The target is a DUF7665 domain-containing protein from Xanthomonadales, and the sequence used here may represent a single domain of it.

Target sequence: MASLDQQAFEADVNSGAFLNGSLSGRWGLLDSLSWPHALIWVRAGDGSRVVLRFELSNYPRTAPTAQPWDPASNAPLSPALWPRGEARVSAAFNPNWNASALYIPCDRVAIQGHEVWRHQHPSMLWDPAVGIHRYVRVVSDLLGSPDYACAQ

The starting design is a 72-residue helical minibinder: MNEDLKKYSFEGLSEDETAEKMDEAVKEYRKLPKEKLEELLANVEEFQKKNPKKNPKSTKTLIFSLEHVLKE

Predicted starting complex, target first:
């Protein structure tokens, strides 16, 4: 039987908010769930899929962290292949800062030391009541924004 | 008109309203046996084939939701 944390995650990816994004082609859960990790693809503005591996320990109490992932080799995506862009996109997808996290307010690693973001970006903060949909929507908004260029 | 299309209309809804109503529909579908779900799916698909331009968001959304629940 799956843990309570895993059951909460499964409920969230089967909720209308997450399913509506999948219906619209904006994101989707890959079938390779291996708790506490999950793979979710997010469609970028050029039509490509950016696959993220989420680390979900203590879900949903604790924010997840995510990194770009190569599902074919089941390994971290080479930094040379990370999403590229200007401003917010290059800041968020920054392997020189941390190759195992995204620099965004809803990320467990990134929020450390950035408590001012709790006042500056309240709608981007992790919210256990919203769950994984919050994180995925933040990423979807970045990758669909004018700041996004492409993943090469 | 198909009974589920009367009960669950998604036409003209915002993204948030669509997600909320989709959540309601999926919760109710989870209570039904697979045979009933298969019947409902076939009925929405038949309506879509006979009326391809009527209720396009609603038929697409209900087919997706029913197929999702059937795979659970």

The site centers on a largely helical stretch of the target, from Asn14 to Leu23, with Arg26 in a nearby loop. Binder helix 2 runs along this stretch, while helix 4 brings Lys60, Thr61, Phe64 and His68 against the target's Leu19 and Leu23. All structures and effects described here are predicted, and none rests on measurement. Each variant is built on, and compared with, the best design so far, called the incumbent.

## Positions 2, 19 and 43

Proline in place of Asn2, serine in place of Ala19 and aspartate in place of Asn43 together strengthen predicted binding. Only position 19, in helix 2, touches the target. Serine keeps alanine's contact with target Ala17 and adds a hydrogen bond to target Asn20. That bond is a plausible source of the gain, though it is not tested alone. All three changes are carried forward.

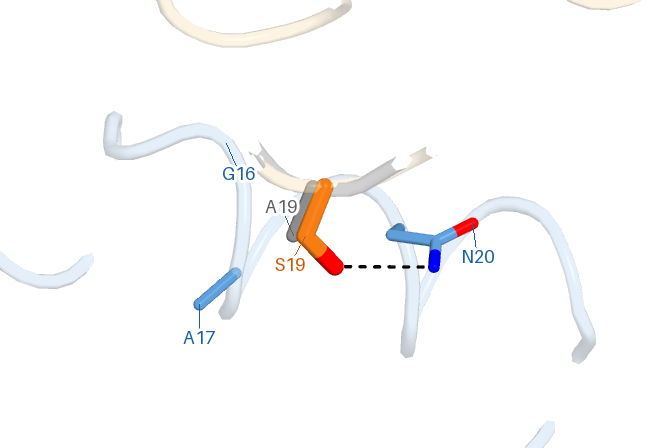
Serine in place of binder Ala19 near target Gly16, Ala17 and Asn20, with the old side chain gray, the new one orange and target residues blue. Each close-up shows one of several predicted models, with close polar atoms joined by dashes; some don't hold up in repeat predictions, and the text doesn't count them.

## Valine at 64

With valine in place of Phe64, computed affinity declines sharply, and no reliable complex is predicted. The binder's phenylalanine lies against target Leu19, Ser22 and Leu23. A short, branched side chain probably cannot span this mostly nonpolar patch.

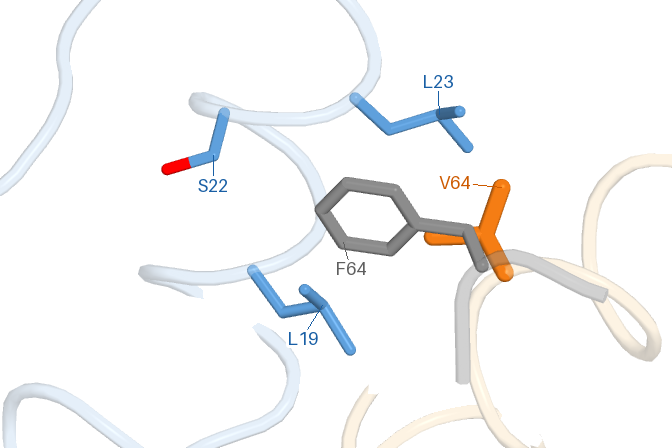
Valine in place of binder Phe64, with target Leu19, Ser22 and Leu23.

## Positions 23 and 68

Per the model, valine in place of Asp23 with glutamate in place of His68 severely impairs recognition, leaving the binder's placement uncertain. In the incumbent, Asp23 hydrogen-bonds to the backbone of target Gly16, while His68 bonds to target Asn14 and rests on Leu19. Valine has no polar group and glutamate no ring, so either change could be responsible.

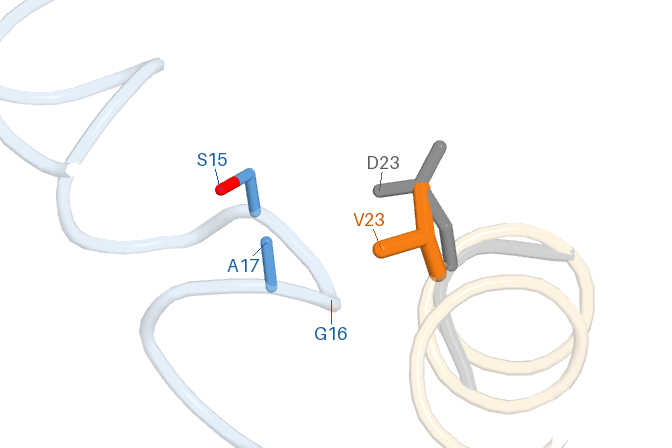
Valine in place of binder Asp23, overlaid on the earlier design's pose, with target Ser15, Gly16 and Ala17.

## Positions 23 and 72

For the binder carrying glutamate in place of Asp23 and aspartate in place of Glu72, predicted association is about level with the incumbent's. The longer acid at 23 still bonds to the backbone of target Gly16, though it no longer nestles against that residue. Position 72 gives up only a glancing contact with target Asn14, and binder Arg30 trades one hydrogen bond to Asn14 for another. Neither change is kept.

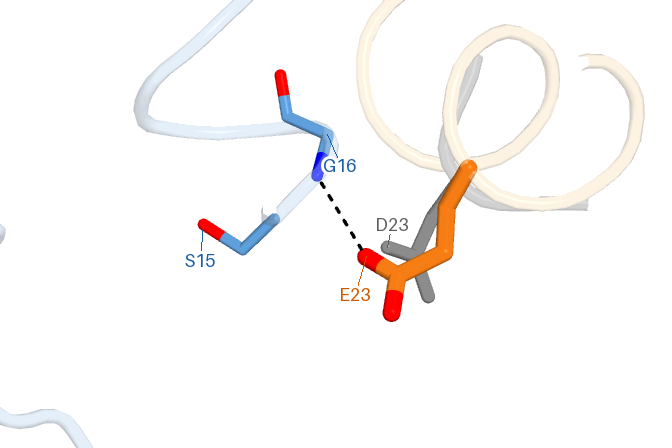
Glutamate in place of binder Asp23, with target Ser15 and Gly16.

## Positions 15 and 64

With asparagine in place of Glu15 and glycine in place of Phe64, the binder is expected to bind far worse, and no credible pose emerges. Asparagine cannot reproduce the salt bridge from Glu15 to target Arg26, and glycine leaves nothing to cover the two target leucines. The valine result suggests that losing the ring could suffice.

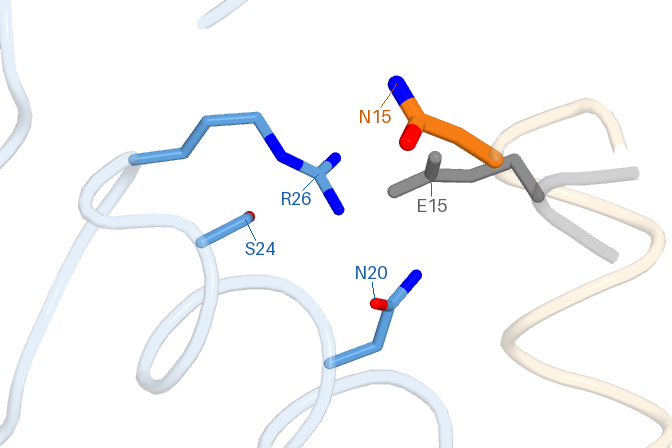
Asparagine in place of binder Glu15, with target Asn20, Ser24 and Arg26.

## Tyrosine at 64

Tyrosine in place of Phe64 weakens predicted binding. The ring still meets target Leu19, Ser22 and Leu23, while binder Met22 loses target Leu23 and gains Gly16. The added hydroxyl finds no hydrogen-bond partner on the target and may disturb the local fit, although the contacts explain this only in part. Phenylalanine stays.

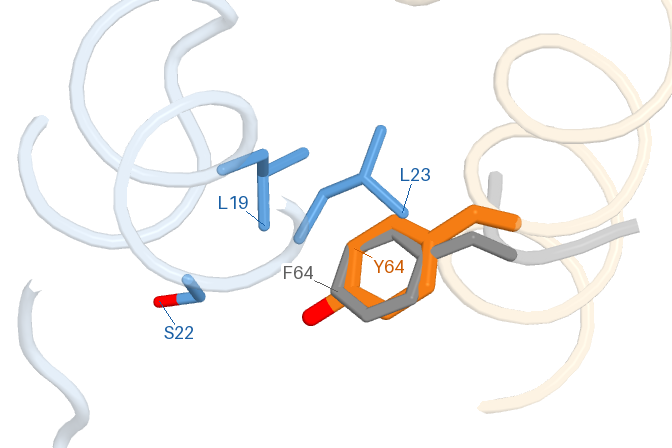
Tyrosine in place of binder Phe64, with target Leu19, Ser22 and Leu23.

## Positions 18, 30 and 64

For the variant with glycine in place of Thr18, histidine in place of Arg30 and tyrosine in place of Phe64, modelled affinity falls steeply, with no dependable pose. Glycine removes the side chain that leans on target Asn20 and may loosen helix 2. Histidine may be too short to reach the backbone of target Asn14 as arginine does. Tyrosine alone costs less, so one or both probably add to the loss.

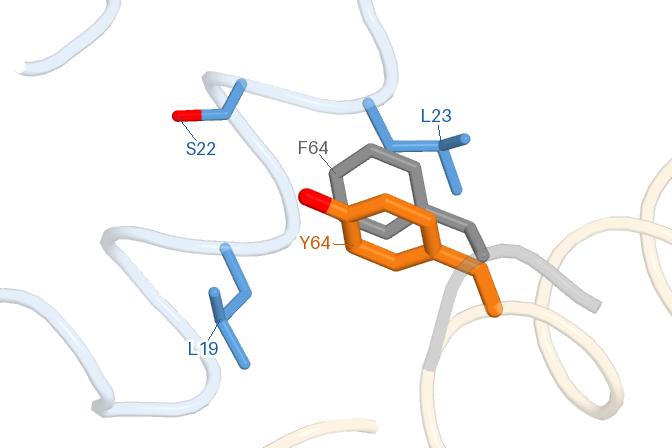
Tyrosine in place of binder Phe64, shown beside target Leu19, Ser22 and Leu23.

## Tyrosine at 15, leucine at 64

In the model, tyrosine in place of Glu15 with leucine in place of Phe64 greatly impairs recognition. Tyrosine forfeits the salt bridge but bonds to the backbone of target Ala17 and Gly21 and touches Asn20, Arg26, Trp27 and Arg137. Leucine reaches only target Leu23, which binder Lys60 and Thr61 no longer contact. The broader footprint at 15 does not appear to offset the thinner packing along helix 4.

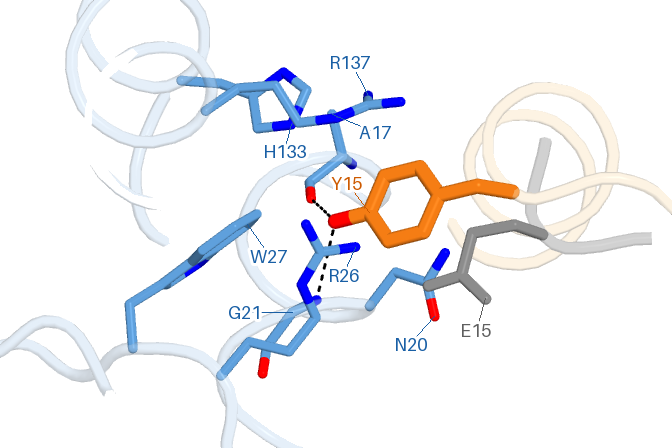
Tyrosine in place of binder Glu15, with target residues including Ala17, Asn20, Gly21, Arg26, Trp27 and Arg137.

## Leucine at 64

With leucine in place of Phe64 as the only change, predicted association is strongly disfavored relative to the incumbent. Leucine again keeps target Leu23 but loses Leu19 and Ser22. Helix 2 also rearranges its contacts: binder Glu15 and Thr18 let go of target Asn20, while Asp16 pairs with target Arg137. Hydrophobicity alone thus seems insufficient at 64, and this change could account for the preceding loss.

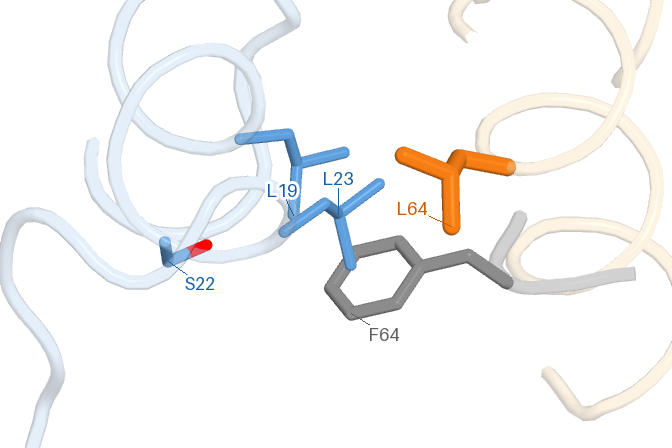
Leucine in place of binder Phe64, with target Leu19, Ser22 and Leu23.

## Positions 15, 19 and 30

If proline is put in place of Glu15, alanine in place of Ser19 and methionine in place of Arg30, the binder is predicted to bind much worse and cannot be placed reliably. The changes remove the polar side chains that engage target Arg26, Asn20 and Asn14, respectively. Their individual costs cannot be separated.

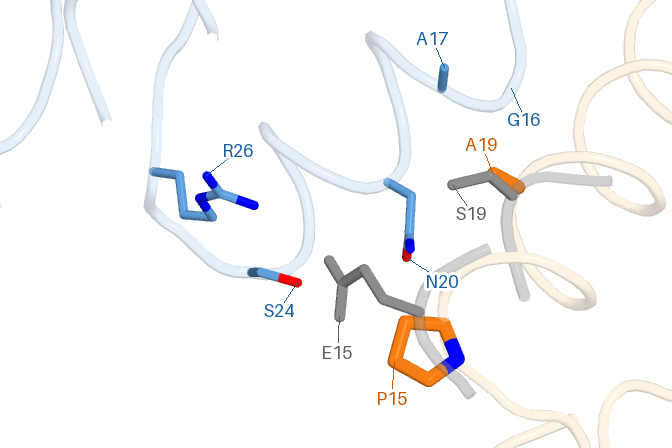
Alanine in place of binder Ser19 and proline in place of Glu15, with target Gly16, Ala17, Asn20, Ser24 and Arg26.

## Tyrosine at 19

Tyrosine in place of Ser19 drastically weakens computed binding, and no trustworthy complex results. Serine sits against target Ala17 while bonding to Asn20. Tyrosine also has a hydroxyl, but carries it on a bulky ring that probably does not fit where the helices approach so closely.

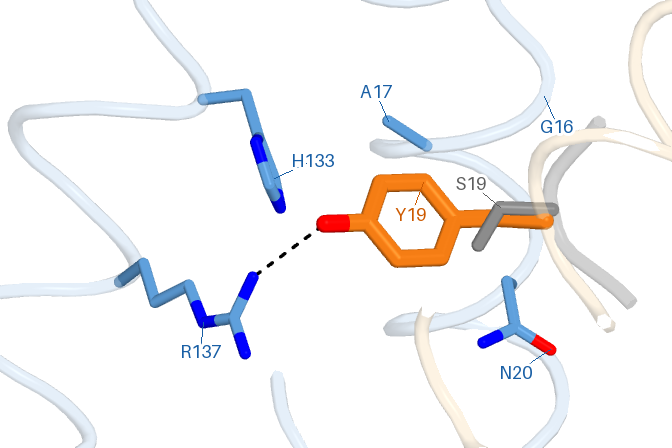
Tyrosine in place of binder Ser19, with target Gly16, Ala17, Asn20, His133 and Arg137.

## Positions 60 and 64

With isoleucine in place of Lys60 and arginine in place of Phe64, predicted affinity drops heavily. Isoleucine loses lysine's contact with target Leu23. Arginine touches Leu23 and bonds to its backbone but abandons Leu19 and Ser22, and binder Met22 and Arg30 also lose contacts. A new polar bond seems a poor exchange for nonpolar coverage, though both changes may contribute.

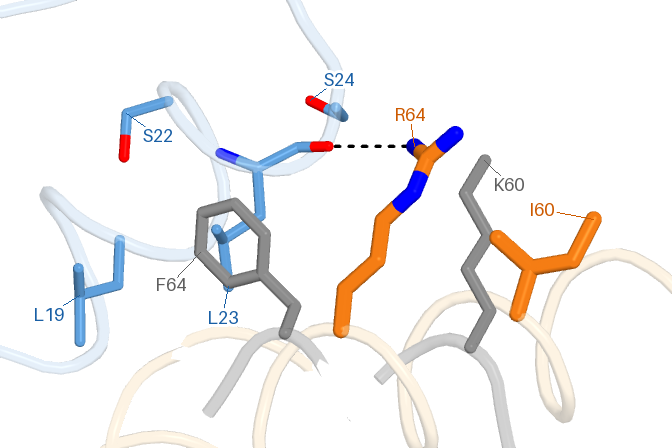
Arginine in place of binder Phe64 and isoleucine in place of Lys60, with target Leu19, Ser22, Leu23 and Ser24.

## Glutamine at 15

Per the model, glutamine in place of Glu15 leaves recognition essentially intact. The neutral amide loses the salt bridge to target Arg26, but adds a hydrogen bond to target Asn20 alongside the one already made by the binder's backbone. The two effects may roughly cancel, so charge here appears dispensable. The incumbent is retained.

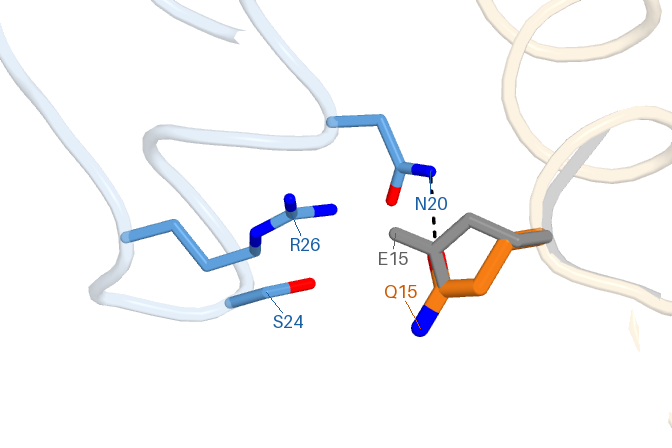
Glutamine in place of binder Glu15, with target Asn20, Ser24 and Arg26.

## Positions 19 and 23

For the binder carrying alanine in place of Ser19 and glutamate in place of Asp23, computed association is less favorable than the incumbent's. Alanine still touches target Ala17 but cannot bond to Asn20. Glutamate keeps the bond to target Gly16 and now rests on Ser15. Since glutamate was tolerated earlier, the missing serine hydroxyl is the likelier cause.

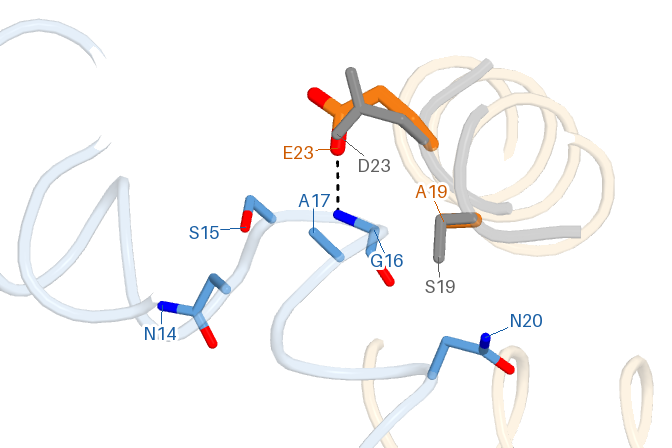
Alanine in place of binder Ser19 and glutamate in place of Asp23, with target Asn14, Ser15, Gly16, Ala17 and Asn20.

## Aspartate at 15

With aspartate in place of Glu15, the binder is expected to bind better. The shorter acid retains the salt bridge to target Arg26 and the backbone bond to Asn20, and adds a further hydrogen bond to Asn20. It combines what glutamate and glutamine each offer separately, which probably explains the gain. This variant becomes the incumbent.

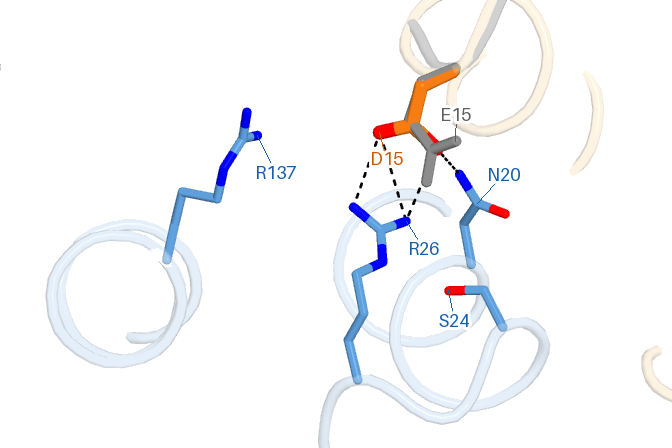
Aspartate in place of binder Glu15, with target Asn20, Ser24, Arg26 and Arg137.

## Positions 15, 19 and 68

Glutamate in place of Asp15, aspartate in place of Ser19 and tyrosine in place of His68 together weaken predicted binding severely. Glutamate pairs with target Arg26 and Arg137 but loses Asn20, while aspartate engages Asn20, Arg26 and His133. Tyrosine preserves histidine's contacts. Meanwhile binder Met22 loses both target leucines and Thr18 loses Asn20, suggesting that the new charge pairs draw helix 2 away from its close packing.

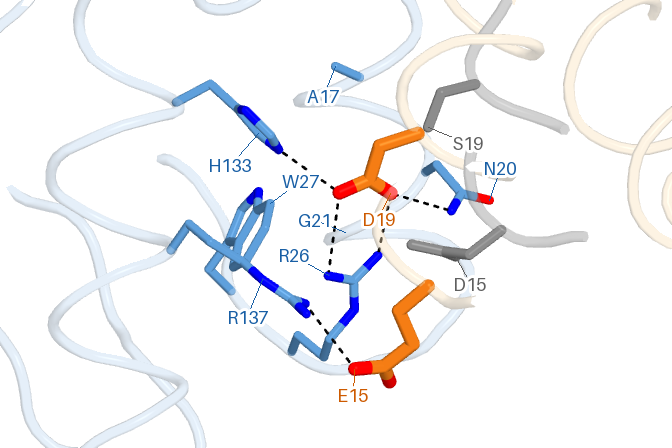
Aspartate in place of binder Ser19 and glutamate in place of Asp15, with target residues including Ala17, Asn20, Arg26, His133 and Arg137.

## Positions 15, 23 and 64

For the variant with leucine in place of Asp15, glutamine in place of Asp23 and methionine in place of Phe64, modelled affinity declines greatly and the pose is unresolved. Leucine's side chain cannot bond to target Asn20 or Arg26, glutamine alters the group facing Gly16, and methionine offers the target leucines no ring. No single change can be assigned the loss.

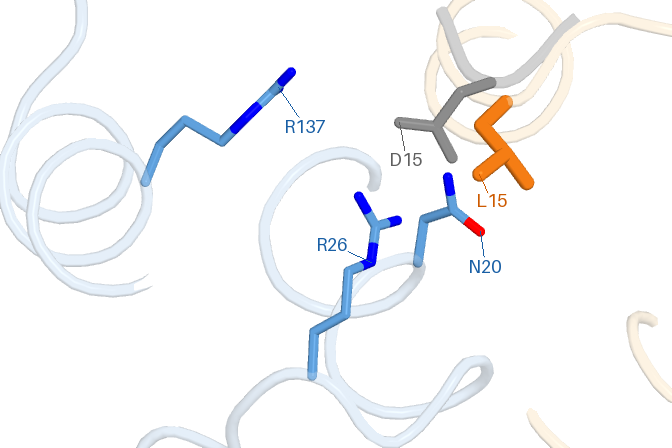
Leucine in place of binder Asp15, overlaid on the earlier design's pose, with target Asn20, Arg26 and Arg137.

## Positions 4 and 26

In the model, glutamate in place of Asp4 with leucine in place of Val26 enhances recognition. Position 4, in helix 1, makes no lasting target contact in either form. On helix 2, valine only grazes target Asn14 and Leu19, whereas the longer leucine settles against Leu19, and binder Asp23 keeps its bond to Gly16 while losing some packing. Fuller burial of target Leu19 is the likely benefit, though it is not isolated. Both changes are kept.

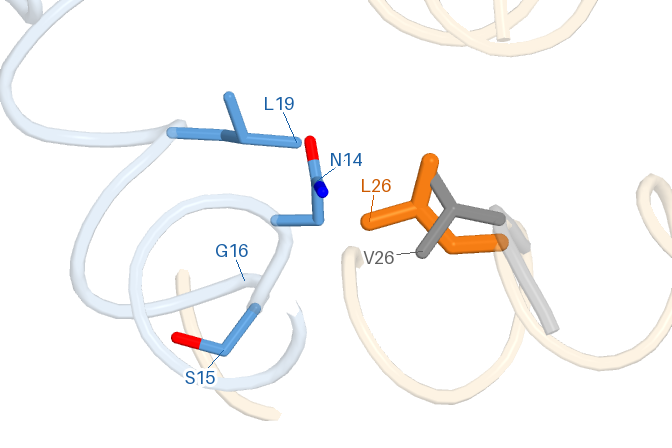
Leucine in place of binder Val26, with target Asn14, Ser15, Gly16 and Leu19.

## What the target asks of a binder

This last variant is the best overall, with a confidently modelled interface and much better predicted binding than the start. It carries Pro2, Glu4, Asp15, Ser19, Leu26 and Asp43.

Final sequence: MPEELKKYSFEGLSDDETSEKMDEALKEYRKLPKEKLEELLADVEEFQKKNPKKNPKSTKTLIFSLEHVLKE

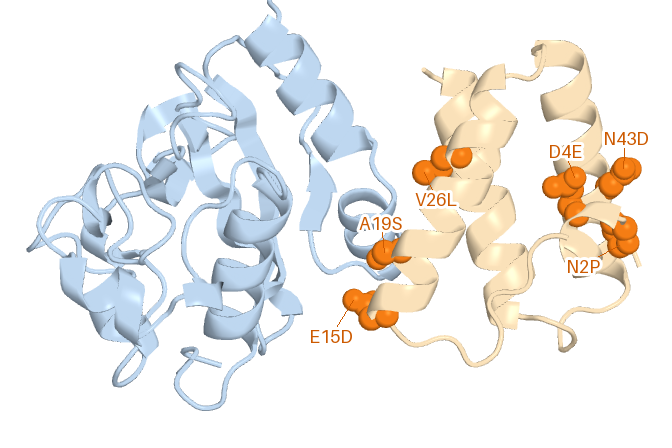
The final complex, with the target pale blue, the binder pale orange and side chains that differ from the start as orange spheres.

The predictions favor close nonpolar packing over target Leu19 and Leu23. Binder Phe64 spans both and outperforms every replacement tried, including tyrosine. Met22, Leu26 and His68 complete the cover of target Leu19, and Lys60 and Thr61 that of Leu23.

Around this patch they favor compact polar side chains: aspartate at binder position 15 to join target Asn20 and Arg26, and serine at 19 to fit against Ala17 while bonding to Asn20. An acid at 23 serves the backbone of target Gly16, and Arg30 and His68 hold target Asn14, although these three positions are never varied alone.

The predictions argue against smaller or charged residues at 64, bulk at 19, and polar contacts gained at the expense of packing. The salt bridge from binder Asp16 to target Arg137, for example, appears in the final design but also in several of the poorest variants, and is no substitute for keeping the two leucines covered.